Nanobody design against a winged helix-turn-helix transcriptional regulator from Amycolatopsis

Target: MTNKPDDLLGYVYEWLADQLTERIKSGDLPPMAPLPAERNLAAAYGVSLGTARHATRVLRKRGLVITVRSKGTYVAPQEPDQQ

Starting nanobody (numbered sequentially, without an antibody scheme): EVQLVESGGGLVQAGGSLRLSCAASGFTLSSADTTWYRQAPGKEREWVAAIESDGSTYYADSVKGRFTISRDNSKNTVYLQMNSLKPEDTAVYYCNVDKTVNGRVVKDYWGQGTQVTVSS

Predicted starting complex, target first:
């Protein structure tokens, strides 16, 4: 479980978005893997529900996740021709 | 053509209130998530509040309990009610909407911003 650093200089939601971005890039969260529900994500990182929701929106704007209605949010698929 | 027009900014004393409006044309706000951001001189743009298409609202920790976001679908307008204003709330406030296709953000739209100045 990873908590916000005590000496964070920027916004908590950007920190969380960056944490999740690094996990996606490293393969800890592989393509098509589900993200935890926002409530569980908030608990895991020690942030408010609103912070977790906005961080997820940031990931979506970065193109790193997709939201499928009634199913949830998933790591976006890799493009096949990028092999 | 999609346009977002913010209004309602101004000069107010600390402890006061303002209501910002974000009126949309060419786009139906009830079909999208709408977000307020703010940017003070020399600082990065900061998320403030969001209202989702289903009406769910959520707030940055710095404004929770003081600001309320709402939407009037008949006027295609989103509001930000700002109470108990502090000098650190001074910023240009922007509304932003995301156009989503198949769960992906394909484009977003920004308004021009409205200045809020809170004097001590």
């Amino acid at each position: 479980m990873t908590n916000k650093p005590d000496d964070l200089l920027g916004y908590v939601y950007e920190w969380l978005a960056d944490q999740l971005t690094e996990r996606i890039k490293s393969g800890d969260l592989p393509p098509m893997a589900p993200l935890p529900a926002e409530r569980n994500l908030a608990a895991a990182y020690g942030v408010s529900l609103g912070t977790a929701r906005h961080a997820t929106r940031v990931l979506r704007k970065r193109g790193l996740v997709i939201t499928v209605r009634s199913k949830g949010t998933y790591v976006a698929p890799q493009e096949p021709d990028q092999q | 053509e999609v346009q977002l027009v913010e209004s309602g900014g101004g000069l107010v004393q600390a402890g006061g209130s303002l209501r910002l409006s974000c009126a949309a044309s060419g786009f139906t706000l009830s079909s999208a998530d709408t977000t307020w951001y703010r940017q003070a001189p020399g600082k990065e743009r900061e998320w403030v509040a969001a209202i989702e298409s289903d009406g769910s609202t959520y707030y940055a920790d710095s404004v929770k309990g003081r600001f309320t976001i709402s939407r009037d679908n008949s006027k295609n307008t989103v509001y930000l009610q700002m109470n108990s204003l502090k000098p650190e709330d001074t910023a240009v406030y922007y509304c932003n909407v995301d156009k989503t296709v198949n769960g992906r953000v394909v484009k977003d739209y920004w308004g021009q911003g409205t200045q809020v100045t809170v004097s001590s």

All structures and binding outcomes here are computed predictions, and none has been measured.

1. The starting design is the first incumbent, the best design so far. Its Asp33 (CDR1) forms a salt bridge and backbone hydrogen bond with target Arg57, and Tyr58 (CDR2) packs against target Gly50, Arg53 and His54. In CDR3, Asn96 hydrogen-bonds to target Lys61, and Gly103 pairs backbones with target Thr67. What does D33N/Y58W/N96D/G103D do? Prediction: The modelled interface deteriorates sharply, and the incumbent stays. The mutant has no reliable binding pose. Neutralizing Asp33 or restricting the flexible glycine could be responsible, but the edits cannot be separated.

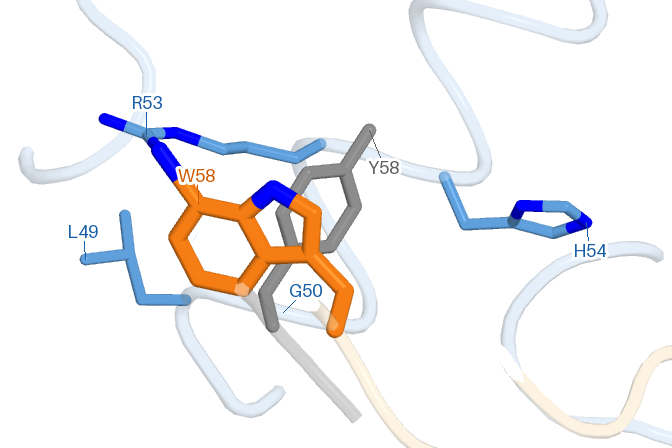
Y58W beside target Leu49, Gly50, Arg53 and His54, with the old side chain gray, the new one orange and target residues blue. Each close-up shows one of several predicted models, with close polar atoms joined by dashes; the text follows the consensus of the predictions, so the two can differ.

2. Binder Thr34, in CDR1, only grazes target Arg57. How does T34F fare? Prediction: Predicted affinity is essentially unchanged, and the incumbent is kept. Phe34 makes no lasting target contact, so its ring probably points away from the interface.

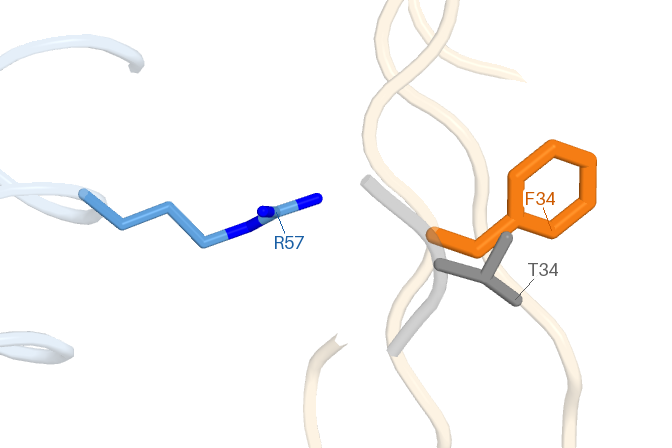
T34F with target Arg57.

3. In CDR2, Ser56 and Thr57 brush target Arg53, while Tyr58 lies against target Gly50, Arg53 and His54. Binder Asp98, in CDR3, forms salt bridges with target Arg57 and Lys61. What follows from S56R/T57D/Y58N/D98E? Prediction: The modelled interface improves, and this mutant becomes the incumbent. Binder Glu98 packs and pairs with target Lys61, and binder Asn58 rests on target Arg53. Binder Asp57 barely reaches that arginine, and Arg56 brings a like charge near it. Elsewhere, binder Glu52 gains a salt bridge to target Arg57, while Thr35 loses its hydrogen bond there and Val105 slips off target Lys61. A better arrangement of acids around this basic helix may explain the gain, though no edit is isolated.

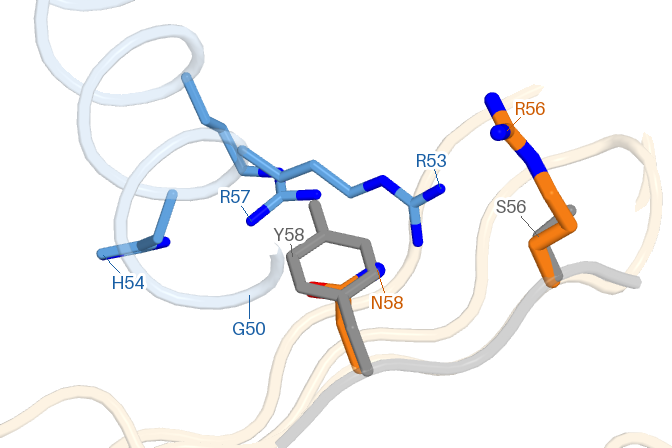
Y58N and S56R near target Gly50, Arg53, His54 and Arg57.

4. Binder Thr35 (CDR1) skims target His54 and Arg57, and Asn58 rests on target Arg53. In CDR3, Asn102 grazes target Ile66, while Arg104 packs against it and hydrogen-bonds to the backbone of target Pro77. Does T35R/N58E/N102L/R104Y help or hurt? Prediction: A large predicted loss leaves the incumbent in place. No dependable pose emerges. One possible cause is that Arg35 puts positive charge beside target Arg57.

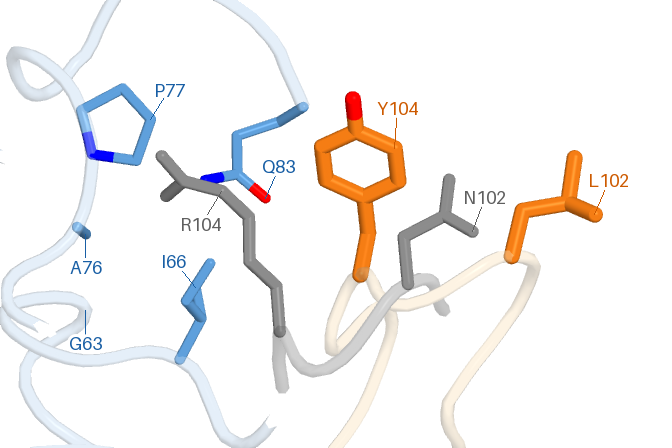
R104Y and N102L overlaid on the incumbent's pose, near target Gly63, Ile66, Ala76 and Pro77.

5. Binder Ala50 (CDR2) lightly contacts target Arg57, and Arg56 sits near target Arg53. Binder Gly103 pairs with the backbone of target Thr67, and Arg104 touches target Ile66 and Pro77. What is expected of A50L/R56S/G103K/R104A? Prediction: Predicted affinity falls steeply, so the incumbent stands. The mutant's placement is uncertain. Changing two adjacent CDR3 residues may upset the loop's fit against the target strand, although the CDR2 edits could also matter.

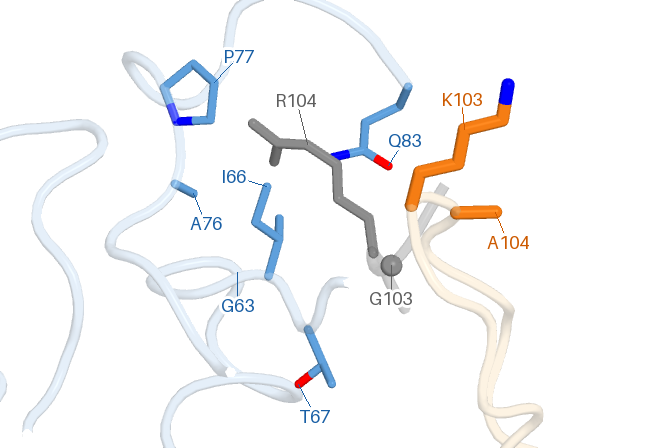
G103K and R104A overlaid on the incumbent's pose, near target Ile66, Thr67 and Pro77.

6. Binder Asp33 now bridges to target Arg57 and Arg60, and Tyr59 (CDR2) grazes target Gly50. Binder Arg56 neighbours target Arg53, and Arg104 contacts target Ile66 and Pro77. How does D33G/R56D/Y59F/R104D compare? Prediction: It is expected to reduce affinity greatly and is set aside. No pose can be trusted. Glycine cannot make the salt bridges of Asp33, and aspartate seems a poor partner for the hydrophobic target Ile66, but either explanation is tentative.

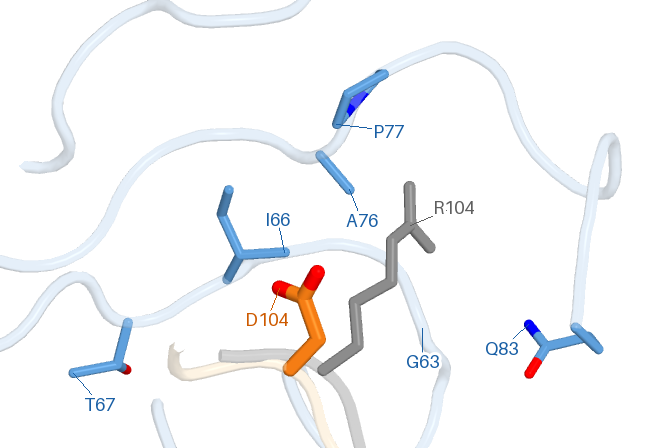
R104D overlaid on the incumbent's pose, near target Ile66, Thr67 and Pro77.

7. Binder Asp33 pairs with target Arg57 and Arg60, and Asp108 (CDR3) with target Lys61. Binder Tyr59 brushes target Gly50, while Arg104 meets target Ile66 and Pro77. What happens with D33E/Y59L/R104I/D108E? Prediction: The incumbent holds, as the modelled interface deteriorates badly. The mutant finds no convincing pose even though both acids keep their charge. Their extra length may matter, as may the replacement of Tyr59 or Arg104.

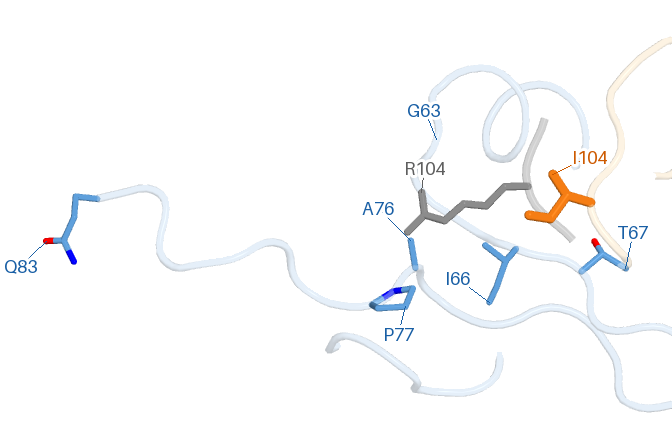
R104I near target Ile66, Thr67 and Pro77.

8. Binder Asp33 and Glu52 (CDR2) both form salt bridges with target Arg57, and Asp33 also reaches target Arg60. Binder Ala50 skims target Arg57, and Asn58 packs against target Arg53. Where does D33T/A50V/E52Y/N58Q lead? Prediction: The result is a heavy predicted loss, and the incumbent remains. The binding mode is unresolved. Removing two acids that face the same arginine plausibly spoils the charge match.

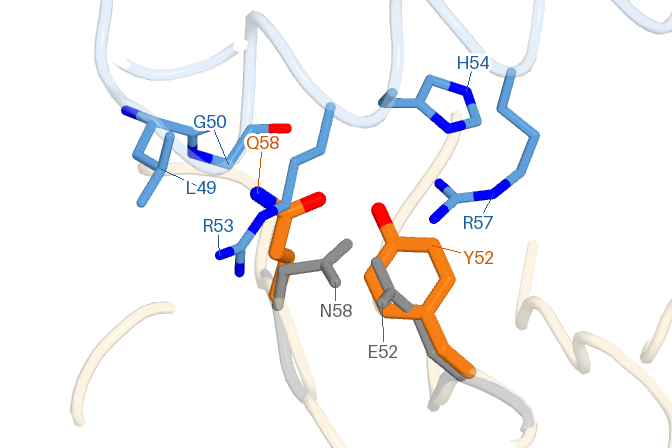
N58Q and E52Y overlaid on the incumbent's pose, near target Gly50, Arg53, His54 and Arg57.

9. Binder Ser31 (CDR1) and Thr100 (CDR3) have no stable target contacts. Binder Arg56 lies near target Arg53, and Asn58 packs against it. What does S31T/R56S/N58D/T100D bring? Prediction: Predicted affinity falls a long way, and the edits are dropped. No credible pose is found, so contacts offer no explanation. Making the binder more acidic is apparently not enough, even opposite a basic helix.

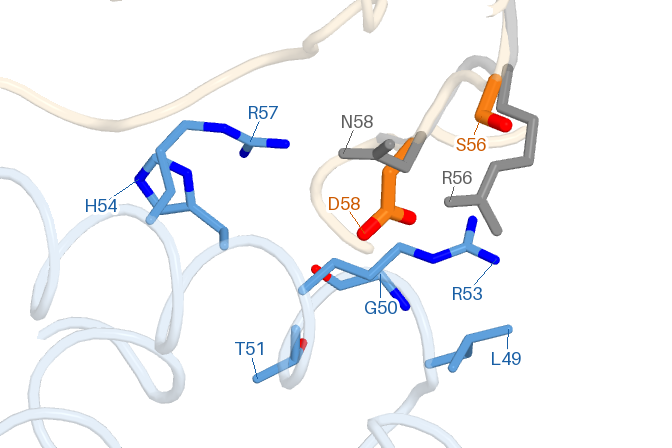
N58D and R56S overlaid on the incumbent's pose, near target Gly50, Arg53 and His54.

10. Binder Thr35 only skims target His54 and Arg57, and Val101 (CDR3) has no steady partner on the target. What is the effect of T35I/V101R? Prediction: The pair is expected to enhance affinity, and both edits enter the incumbent. Binder Ile35 packs against target Arg57, and framework Tyr37 gains a hydrogen bond to target Lys61. Arg101 makes no persistent contact. Isoleucine may suit the hydrocarbon stem of the target arginine, though neither edit is tested alone.

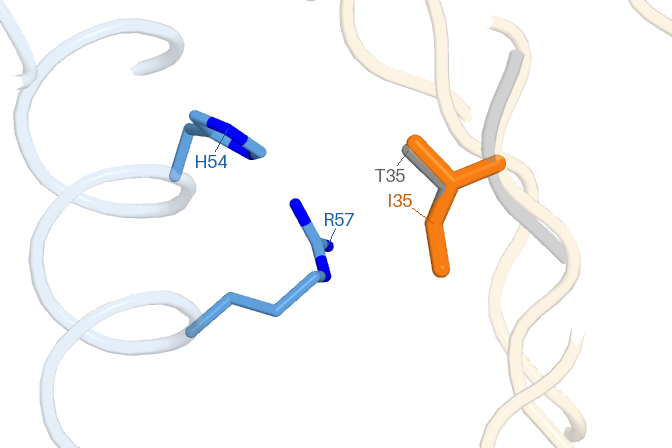
T35I beside target His54 and Arg57.

11. Binder Thr100, in CDR3, makes no lasting contact with the target. Does T100S matter? Prediction: There is a predicted gain, and the mutant takes over as incumbent. Ser100 also stays clear of the target, but binder Asn58 now packs against target Gly50 and hydrogen-bonds to its backbone. The effect seems indirect, perhaps because losing a methyl group lets CDR3 relax and the binder settle differently.

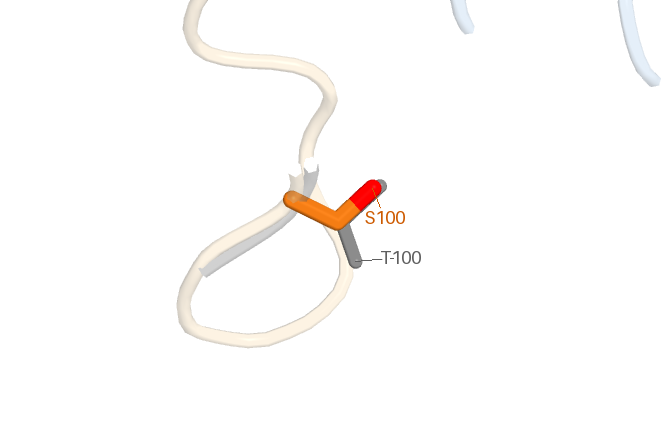
T100S, with no target residue close enough to draw.

12. Binder Ile35 packs against target Arg57, and Tyr59 brushes target Gly50. How does I35E/Y59W perform? Prediction: The modelled interface deteriorates greatly, and the incumbent is retained. Binder Glu35 keeps the packing and forms salt bridges with target Arg57 and Lys61, Asp33 gains one with target Arg60, and Trp59 still only brushes target Gly50. However, binder Tyr37, Trp47 and Glu98 lose their packing against target His54, Gly50 and Arg57, respectively. Burying another acid may cost more than its salt bridges repay, or the bulky tryptophan may shift the fit.

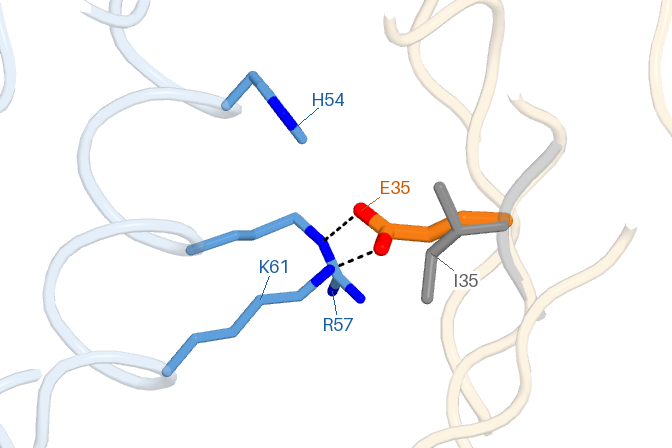
I35E with target His54, Arg57 and Lys61.

13. In the current incumbent, binder Arg56 forms a salt bridge with target Glu38 and packs against target Arg53 despite their like charges. What does R56S do alone? Prediction: Predicted affinity falls, so Arg56 stays. Ser56 has no steady target contact, and binder Asn58 loses its hydrogen bond and packing with target Gly50. The long arginine probably steadies this edge of CDR2, outweighing any repulsion.

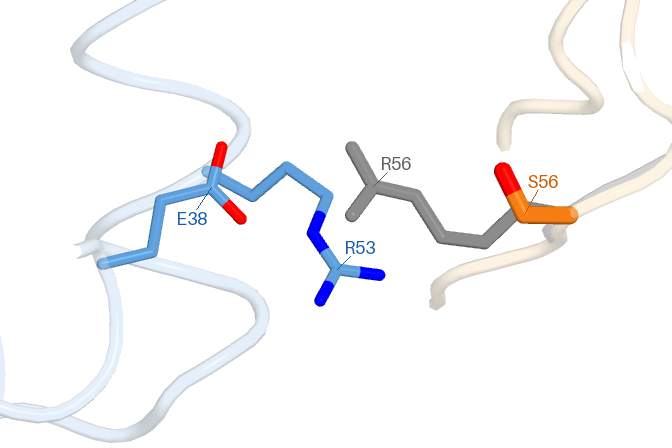
R56S near target Glu38 and Arg53.

14. Binder Tyr59 makes only glancing contact with target Gly50. What comes of Y59V? Prediction: This edit is expected to reduce affinity and is not kept. Val59 has no stable target contact, although framework Asp61 gains a hydrogen bond to target Thr51. The contacts hardly explain the loss; tyrosine may instead support the binder's local structure.

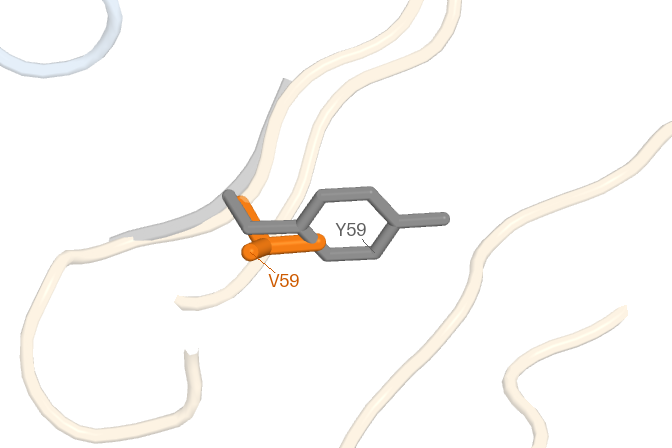
Y59V, with no target residue close enough to draw.

15. Binder Val105, in CDR3, packs against target Arg60. What changes with V105I? Prediction: The modelled interface is about as good as before, and the incumbent keeps its place. Ile105 reaches both target Arg60 and Lys61, while binder Arg56 loses its salt bridge to target Glu38. These changes may cancel, or neither may count for much.

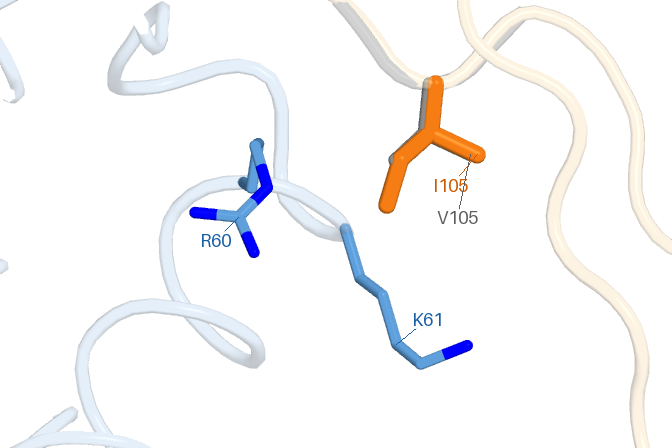
V105I beside target Arg60 and Lys61.

16. Binder Ile35 packs against target Arg57, and Arg56 contacts target Glu38 and Arg53. Binder Asn96 hydrogen-bonds to target Lys61, and Arg104 lies against target Ile66. How does I35G/R56Q/N96L/R104W turn out? Prediction: The predicted loss is severe, and the incumbent is unchanged. No pose is well supported. Glycine removes packing surface and leucine cannot hydrogen-bond through its side chain, so several contacts may fail together.

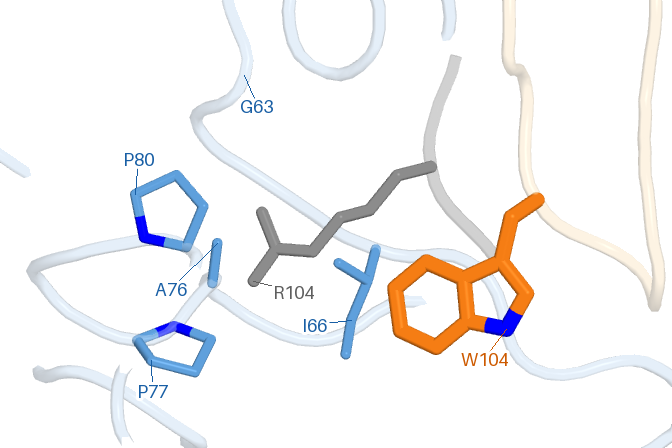
R104W overlaid on the incumbent's pose, near target Gly63, Ile66, Ala76 and Pro77.

17. Binder Arg104 packs against target Ile66, next to the backbone pairing made by binder Gly103. What results from R104P? Prediction: Predicted affinity falls sharply, and the edit is rejected. Pro104 still packs against target Ile66, and binder Asn102 gains a hydrogen bond to the backbone of target Arg69. Farther away, binder Asp33 loses its packing on target Arg57, and Asn58 loses its hold on target Gly50. Proline's rigid backbone may reshape CDR3 and tilt the whole binder.

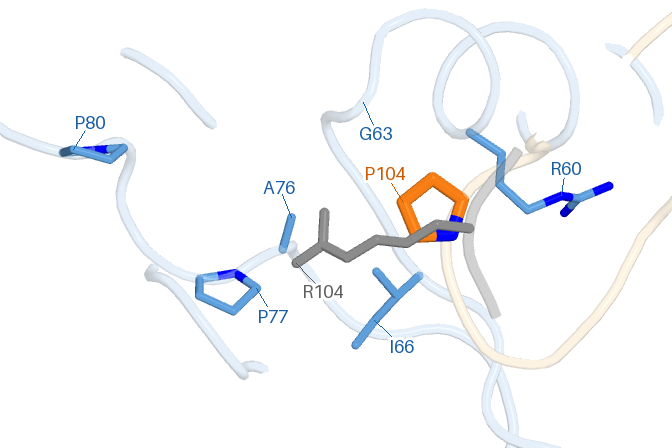
R104P near target Arg60, Gly63, Ile66 and Pro77.

The best design overall is mutant 11, which carries T35I/S56R/T57D/Y58N/D98E/T100S/V101R. Its interface is modelled with confidence and represents a large predicted gain over the start.

Final sequence: EVQLVESGGGLVQAGGSLRLSCAASGFTLSSADTIWYRQAPGKEREWVAAIESDGRDNYADSVKGRFTISRDNSKNTVYLQMNSLKPEDTAVYYCNVEKSRNGRVVKDYWGQGTQVTVSS

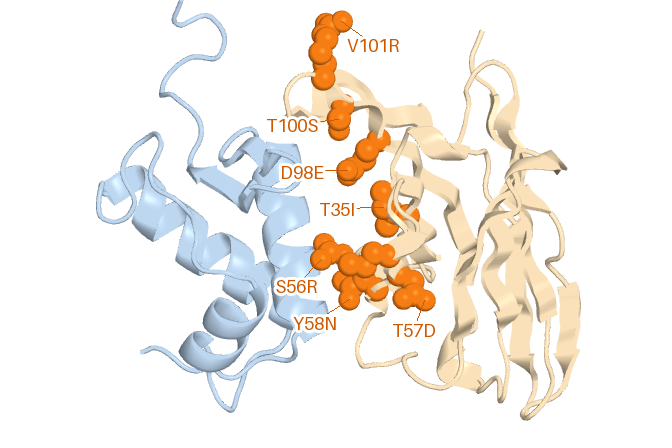
The final complex, with the target pale blue, the binder pale orange and side chains that differ from the start as orange spheres.

The predictions favor a binder that meets the target's basic helix with well-placed acids and close packing. Binder Asp33, Glu52 and Glu98 pair with target Arg57, while Glu98, Asp108 and the polar Asn96 engage target Lys61. Hydrophobic side chains complete this patch, with isoleucine at binder position 35 against target Arg57 and valine or isoleucine at 105 against target Arg60.

In CDR2, the predictions favor arginine over serine at 56, reaching target Glu38 and Arg53, and tyrosine over valine at 59. The small, polar Asn58 fits against target Gly50. In CDR3, they favor serine over threonine at 100, with Gly103 pairing to the backbone of target Thr67 and Arg104 covering target Ile66. The framework contacts are never edited, so their importance is untested: binder Tyr37 and Trp47 supply aromatic packing around target Tyr13, Gly50 and His54, Glu44 and Glu46 meet target Tyr11, and Asp61 hydrogen-bonds to target Ser48.

The predictions argue most directly against proline at binder position 104, serine at 56 and valine at 59. They also discourage replacing Asp33, Asn96 or Gly103 and putting a charge at 35, though that evidence comes only from combined edits. Extra salt bridges are not favored when they come with lost packing.